# Mutations at the interface of a minibinder and an MSP domain

The target was an MSP domain-containing protein from Bilateria, with the sequence: MARQDQVLLLEPQHELKFRGPFSDVVNTTLKLANPTDRNVCFKVKTTAPRRYCVRPNSGVLDAGTSINVSVMLQPFDYDPNEKSKHKFMVQSMLAPPEMTDMEGVWKEAKPEELMDSKLRCVFELPAENEKTHVILEGKQGERE

The starting design was a 79-residue minibinder: SEEDRENRKLIEELLEEAQRKLKYYEKNGDLPKEIYEKLKSKVEEFLKEGKGYKGKKLKDFRFELREALDIVRIFDPEQ

Backbone model:
């Protein structure tokens, strides 16, 4: 029994982009949309839970609605030569019609009820070719 | 019980995958040690004690094993 295709629409679908500098918290948004006529339970999982604050990291998305998930990357020493291994997974399932215990629903879930979507993390520095109208203040620029 | 039988079947499938991934990531991947050890601990728990679990404890173990495996699954290449 293979897991089903994801019913939630993710924007972005495959990559979460974080634009530096990485000396402060960097925020990006993951939009989850539920186009179905059922409520959908979701969880947002990451390979690096100490590096990210995700709000909300779980919940129920009502039929026909969407939510913006805030993903906040904590400051770190960015090395553009190191390969990032950070990834996210959105795991979801259809909510039972009379759900009263979300923890129990996840525990009872069978493999075929779970829908997984993975996203890789991409780190970018600010564009090197920022227009000349920004050159007057060099606090942020092409160097560290 | 039928529920226990189903949970044991699902656990066996998770264990097969978990053991395969532990072998792969021991030598070939950049899996953080904490994540590797968490999954390994769950596999060892079942082999030593978990075969006797029943009811709620068996169901809870299935969930915990799946949660540990799901984190490792994220490291698998998709694209």
């Amino acid at each position: 029994m293979a897991r089903q295709d994801q019913v939630l629409l993710l924007e972005p679908q495959h990559e979460l982009k974080f634009r530096g500098p990485f000396s402060d918290v960097v925020n990006t948004t993951l939009k989850l949309a539920n186009p179905t006529d059922r409520n959908v339970c979701f969880k947002v999982k990451t390979t690096a839970p100490r590096r990210y604050c995700v709000r909300p990291n779980s919940g129920v998305l009502d039929a026909g609605t969407s939510i913006n998930v805030s993903v906040m990357l904590q400051p770190f020493d960015y090395d553009p030569n190191e390969k990032s291994k950070h990834k996210f997974m959105v795991q979801s399932m259809l909510a039972p019609p009379e759900m009263t215990d979300m923890e129990g629903v996840w525990k009872e879930a069978k493999p075929e009820e779970l829908m997984d979507s993975k996203l890789r993390c991409v780190f970018e520095l600010p564009a090197e070719n920022e227009k000349t109208h920004v050159i007057l203040e060099g606090k942020q620029g092409e160097r560290e | 019980s039928e529920e226990d039988r189903e949970n044991r079947k699902l656990i066996e499938e998770l264990l097969e995958e978990a053991q395969r991934k532990l072998k792969y990531y021991e030598k070939n991947g950049d899996l953080p040690k904490e994540i590797y050890e968490k999954l390994k601990s769950k596999v060892e728990e079942f082999l030593k004690e978990g075969k006797g679990y029943k009811g709620k404890k068996l169901k809870d173990f299935r969930f915990e094993l799946r949660e540990a495996l799901d984190i490792v699954r994220i490291f698998d290449p998709e694209q």

The site on the target comprised a lysine-rich strand surface around Lys45, Lys87 and Met89, loops bearing Thr47 and Lys85, and a helical stretch around Trp106 and Pro111. The binder met it mainly through helix 3. All structures and changes in binding described here came from computation, not from measurement. Each mutant carried two mutations in the binder and was compared with the working design, the best sequence up to that point.

## Helix 3 and its neighbours

The first mutant had tyrosine in place of Arg62 and threonine in place of Ile74, and its modelled interaction was weaker. Both positions lay in helix 3. Arg62 had hydrogen-bonded to the target backbone at Lys107 and Ala109, which tyrosine only grazed. Ile74 had rested against target Lys45, Thr47, Lys87 and Met89, and threonine lost Lys45. A smaller, more polar residue may have covered this surface less well, though either mutation could have been responsible.

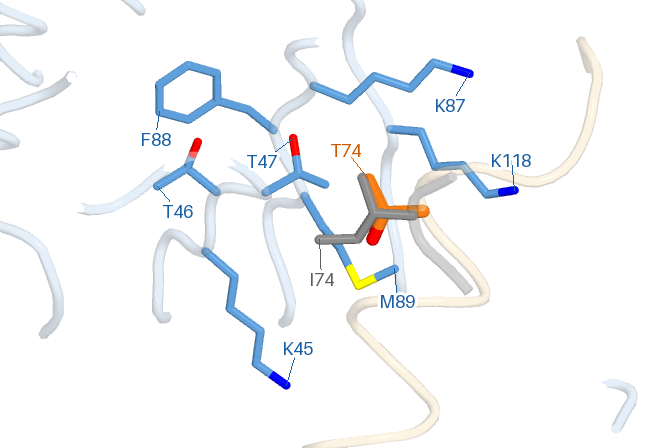
Threonine (orange, as for all new side chains) in place of Ile74 (gray, as for all old ones), with target residues in blue, including Lys45, Thr47, Lys87 and Met89. Each close-up shows one of several predicted models, with close polar atoms joined by dashes; only those that persist from model to model count as bonds in the text.

Alanine in place of Lys59, with glutamate in place of Asp70, was predicted to be deleterious. Alanine removed a salt bridge to target Glu108. Glutamate kept the aspartate's links to target Lys45 and Gln91 but lost Arg3 and Met89, suggesting that length mattered as well as charge at this point of helix 3.

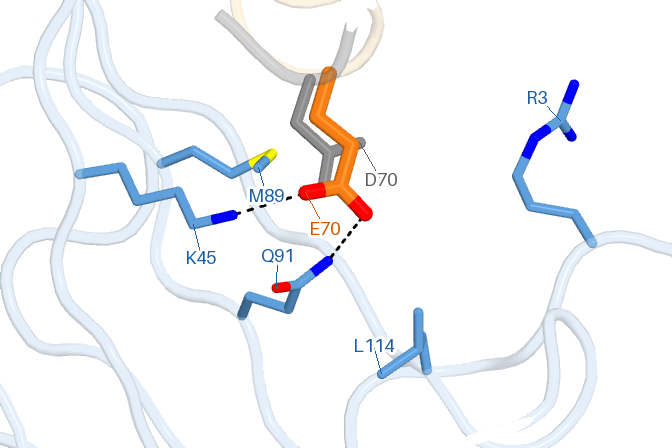
Glutamate in place of Asp70, with target Arg3, Lys45, Met89 and Gln91.

With tyrosine in place of Glu6 and histidine in place of Ile74, the modelled interaction became much weaker. Glu6, in helix 1, had only brushed target Lys110, and tyrosine found no lasting partner. Histidine retained target Met89 and hydrogen-bonded to Asp116, but left Lys45, Thr47 and Lys87. The new polar contact was probably a poor exchange for that packing.

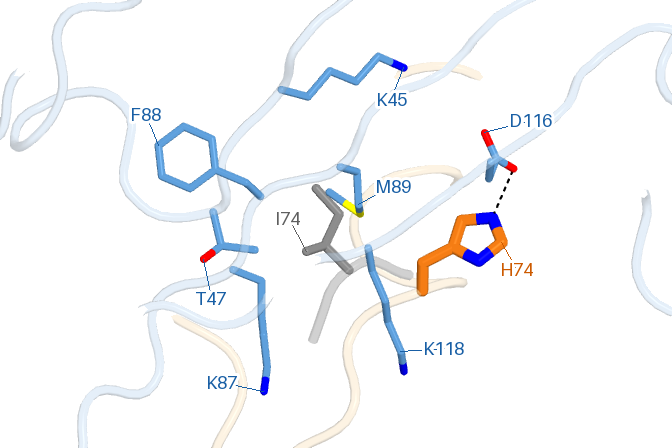
Histidine in place of Ile74, with target Lys45, Thr47, Lys87, Met89 and Asp116.

Glutamine in place of Glu6 and glutamate in place of Arg66 were together predicted to destabilize the complex. Neither new residue held a stable contact. Arg66 had reached from helix 3 to hydrogen-bond with the target backbone at Trp106 and Ala109 and lie against Leu114. Those contacts apparently outweighed any repulsion from nearby target Arg3.

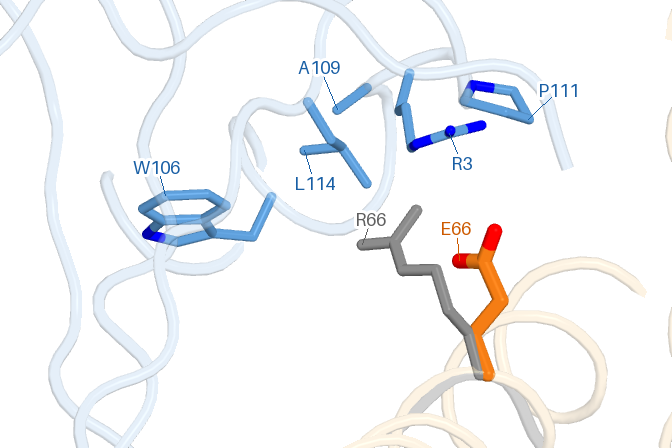
Glutamate in place of Arg66, with target Arg3, Trp106, Ala109 and Leu114.

A mutant with leucine in place of Arg62 and glutamate in place of Phe63 was far less likely to bind, by the model. It could not be placed reliably on the target, so its contacts were unknown. Leucine's side chain could not supply the arginine's hydrogen bonds, and glutamate lacked the ring that had lain against target Trp106 and Lys107. Losing both may have unseated this part of helix 3.

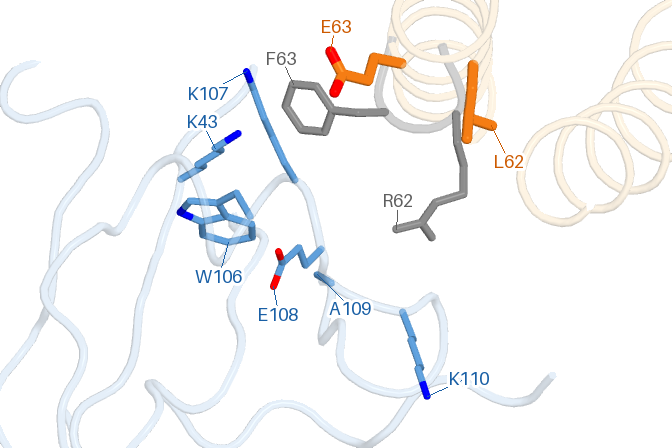
Leucine in place of Arg62 and glutamate in place of Phe63, with target Trp106, Lys107 and Ala109.

Pairing glutamate in place of Asp70 with methionine in place of Ile74 weakened the modelled interaction. Methionine kept the isoleucine's partners, added target Thr46 and Phe88, and formed a hydrogen bond from its backbone to Lys87. Glutamate again lost target Arg3 and Met89, which made it the likelier source of the decline.

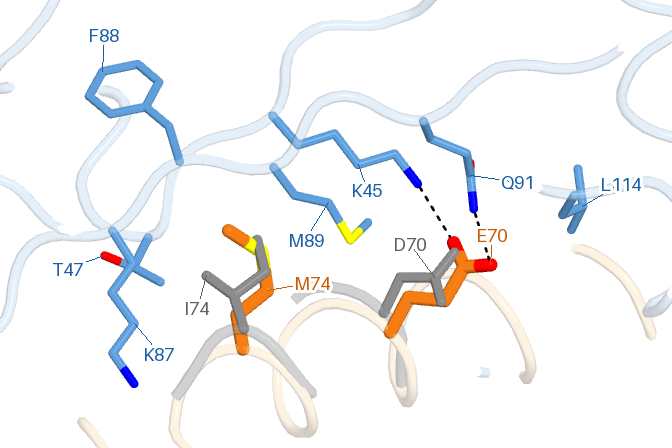
Methionine in place of Ile74 and glutamate in place of Asp70, with target Lys45, Phe88, Met89 and Gln91.

## The end of helix 3 and the tail

Tyrosine in place of Phe75, with arginine in place of Glu78, was predicted to be roughly neutral. Tyrosine sat against target Thr47 as phenylalanine had, and the tail residue still only skimmed Lys118. Some contacts elsewhere lapsed, including the salt bridge from binder Asp70 to target Arg3, without evident net cost. The mutations were not retained.

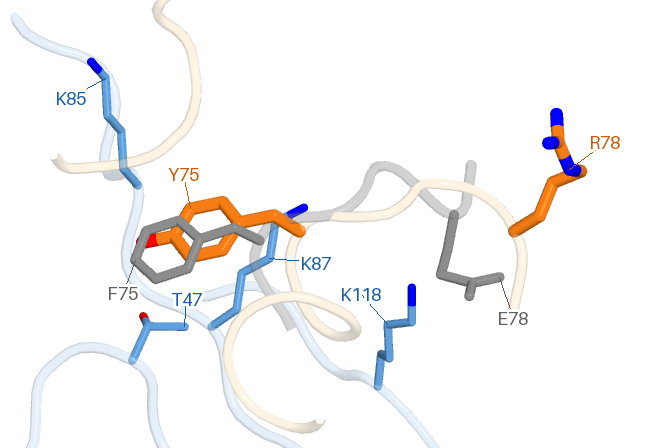
Tyrosine in place of Phe75 and arginine in place of Glu78, with target Thr47, Lys85, Lys87 and Lys118.

Alanine in place of Arg73 and tryptophan in place of Glu78 made binding less likely, by the model. Alanine preserved the backbone hydrogen bond to target Lys118 and removed a positive charge near Arg3, while tryptophan spread over target Lys118, Leu119 and Arg120. These seemingly favorable changes did not explain the result.

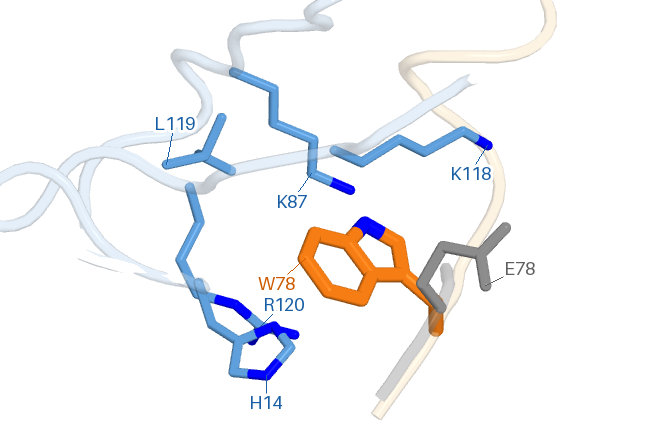
Tryptophan in place of Glu78, with target Lys118, Leu119 and Arg120.

## The surfaces around target Pro111 and Thr47

With phenylalanine in place of Leu10 and methionine in place of Ile71, the modelled interaction became stronger. In helix 1, Leu10 had touched target Lys110 and Pro111, whereas the ring settled on Pro111 alone, a type of residue that often pairs well with aromatics. In helix 3, position 71 shifted from target Lys45 to Thr47. Binder Ile35 also gained target Thr47, and binder Phe75 gained target Lys87. Neither mutation could be credited separately, and both entered the working design.

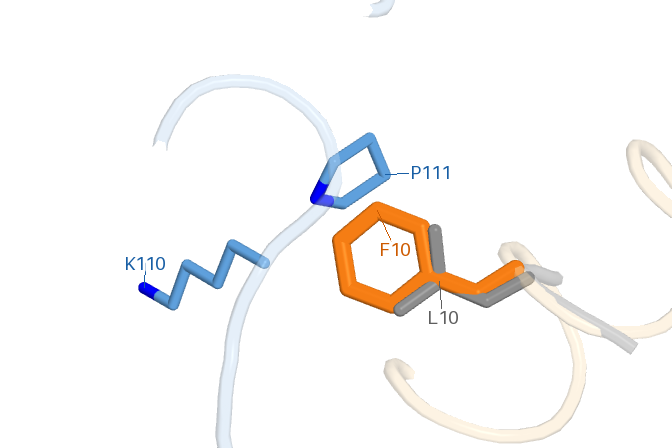
Phenylalanine in place of Leu10, with target Lys110 and Pro111.

Tyrosine in place of Phe10, with phenylalanine in place of Ile74, was predicted to be strongly deleterious. Tyrosine stayed on target Pro111. Phe74 added target Lys45, Thr46 and Phe88, but binder Ile35 lost target Thr47 and binder Glu67 lost its salt bridge to target Lys43. The rigid ring may have gained its contacts by disturbing the surrounding interface.

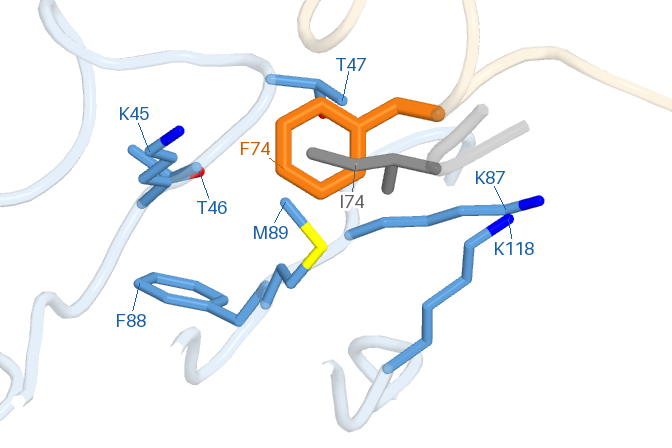
Phenylalanine in place of Ile74, with target Lys45, Thr47, Lys87, Phe88 and Met89.

The modelled interaction was essentially unchanged by lysine in place of Glu3 and tyrosine in place of Arg62. In helix 1, lysine turned a like-charge approach to target Glu108 into a salt bridge. Tyrosine kept the hydrogen bond to the target backbone at Ala109 and leaned on Pro111, while binder Asp70 lost target Met89. The effects may have been small or may have cancelled, and neither mutation was kept.

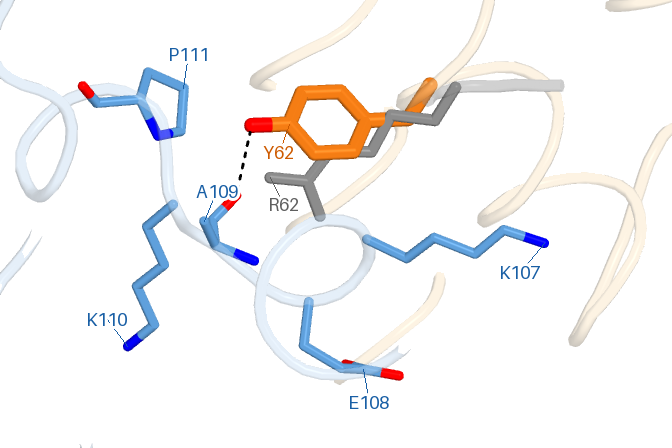
Tyrosine in place of Arg62, with target Glu108, Ala109 and Pro111.

Leucine in place of Ile35 and asparagine in place of Asp76 were predicted to destabilize the complex. Ile35 had reached target Thr47 from helix 2, a contact that the differently branched leucine did not sustain. In the tail, the backbone of Asp76 had hydrogen-bonded to target Lys118, which asparagine scarcely reached. Binder Phe75 also lost target Lys87, suggesting a general loosening of this edge.

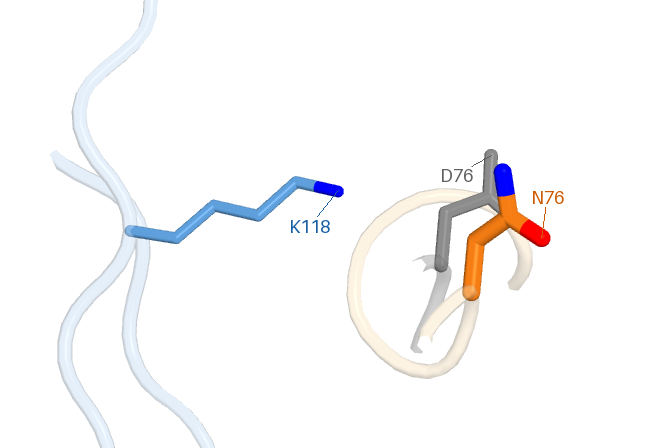
Asparagine in place of Asp76, with target Lys118.

## The patches at target Trp106 and Lys87

Valine in place of Phe63, combined with tyrosine in place of Phe75, greatly weakened the modelled interaction. Valine kept target Lys107 but lost Trp106, and binder Glu67 lost its salt bridge to target Lys45. Tyrosine retained its packing and added a hydrogen bond to the target backbone at Lys85. Since Tyr75 had appeared in a neutral mutant, the smaller residue at position 63 was the more probable cause.

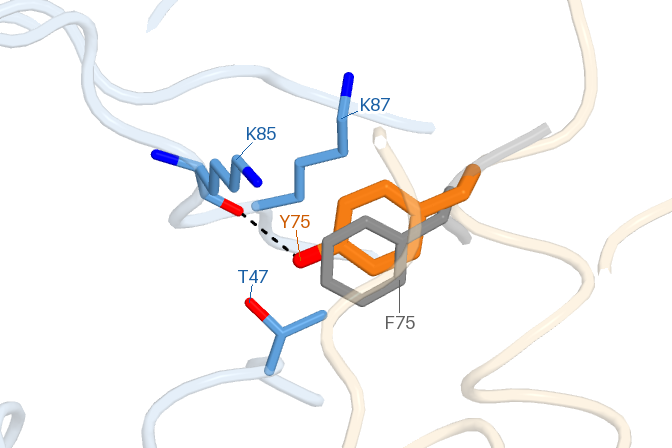
Tyrosine in place of Phe75, with target Thr47, Lys85 and Lys87.

Phenylalanine in place of Glu49 and methionine in place of Ile74 were predicted to stabilize the complex. Position 49, in helix 2, had no persistent target contact before or after. Methionine held target Thr47, Lys87 and Met89 and added Lys45 and Phe88, while binder Pro32 came to rest on target Lys85. A flexible nonpolar chain plausibly suited the hydrocarbon stems of these lysines, a benefit that Glu70 may have masked earlier, although a contribution from Phe49 could not be excluded. This mutant became the working design.

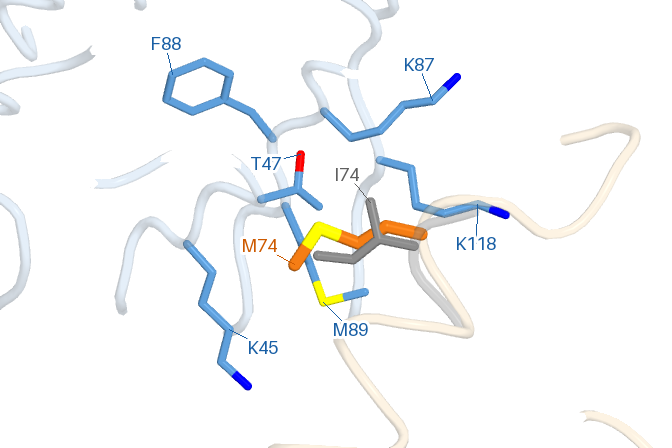
Methionine in place of Ile74, with target Lys45, Thr47, Lys87, Phe88 and Met89.

With aspartate in place of Phe63 and asparagine in place of Gln79, the design was much less likely to bind, by the model. The terminal residue made no consistent contact in either form. Aspartate lost target Trp106 and hardly met Lys107, so a negative charge seemed no substitute for the ring, even among lysines.

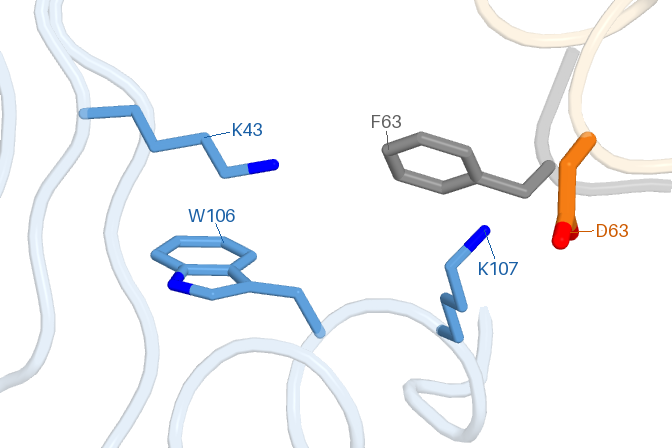
Aspartate in place of Phe63, with target Lys43, Trp106 and Lys107.

Glutamine in place of Arg62, with arginine in place of Met74, was predicted to be highly deleterious. The model gave no trustworthy arrangement of the complex from which to read contacts. The mutations put at risk the hydrogen bond to target Ala109 and the methionine's broad packing, and Arg74 may have been repelled by target Lys45 and Lys87.

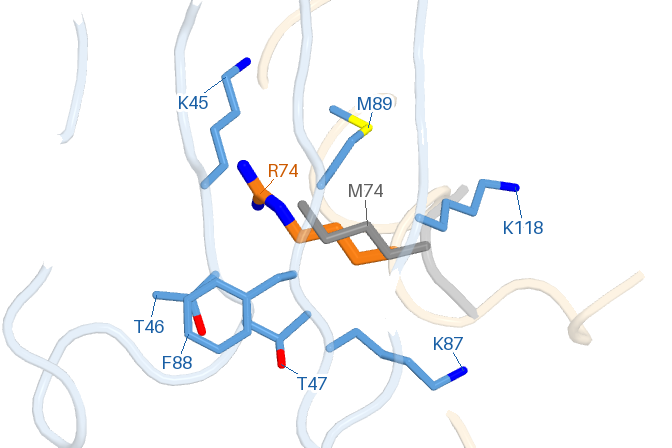
Arginine in place of Met74, with target Lys45, Lys87, Met89 and Lys118.

Alanine in place of Asp60 and lysine in place of Phe63 left the modelled interaction far weaker. Alanine removed a salt bridge from helix 3 to target Lys107. The new lysine still lay against that residue, but lost target Trp106 and brought a positive charge close to Lys43. Both packing and charge complementarity probably suffered.

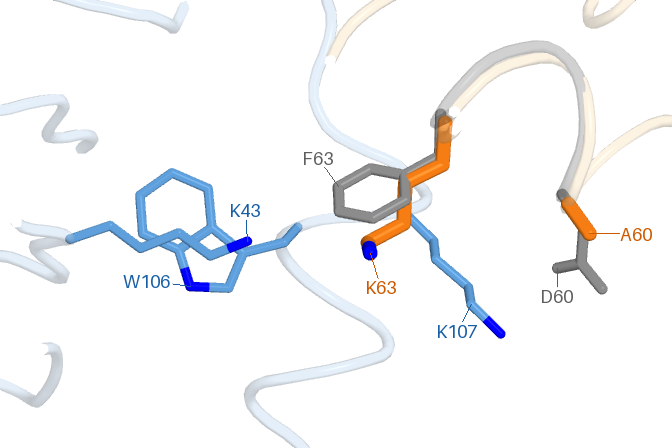
Lysine in place of Phe63 and alanine in place of Asp60, with target Lys43, Trp106 and Lys107.

Phenylalanine in place of Arg62 and histidine in place of Phe75 were predicted to destabilize the complex severely. Phe62 lacked the hydrogen bond to target Ala109. Histidine kept only Thr47 of a target patch that had included Lys85 and Lys87, and binder Gly29, Pro32 and Ile35 lost their contacts nearby. Either mutation, or both, could have accounted for the decline.

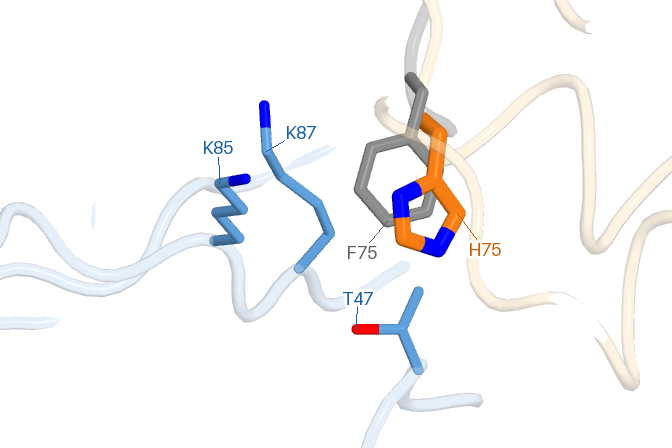
Histidine in place of Phe75, with target Thr47, Lys85 and Lys87.

## The interface as a whole

The best design carried Phe10, Phe49, Met71 and Met74. Its modelled interaction was far stronger than that of the starting design, and its interface was predicted with confidence.

Its sequence was: SEEDRENRKFIEELLEEAQRKLKYYEKNGDLPKEIYEKLKSKVEEFLKFGKGYKGKKLKDFRFELREALDMVRMFDPEQ

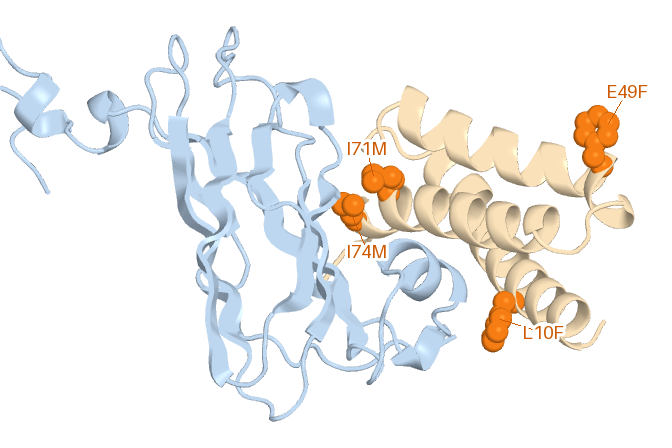
The whole final complex, with the target pale blue, the binder pale orange and the side chains that differ from the start as orange spheres.

Because mutations came in pairs, preferences at single positions remained inferences. The predictions favored a binder whose helix 3 carried two nonpolar anchors: phenylalanine at 63, against target Trp106 and Lys107, and methionine at 74, across the strands. Around them, they favored phenylalanine at 10 on target Pro111, and isoleucine at 35, methionine at 71 and phenylalanine or perhaps tyrosine at 75 around target Thr47. The favored polar contacts came from binder Asp60, Glu67 and Asp70, facing the target's basic residues, and from arginine at 66 and a hydrogen-bond donor at 62, facing its backbone.

The choices to avoid, by these predictions, were small or charged residues at 63, polar, charged or aromatic residues at 74, and glutamate at 66 or 70. Added contacts did not by themselves strengthen the modelled interaction, which was best served by nonpolar chains that fitted among the target's lysines while leaving the neighbouring salt bridges intact.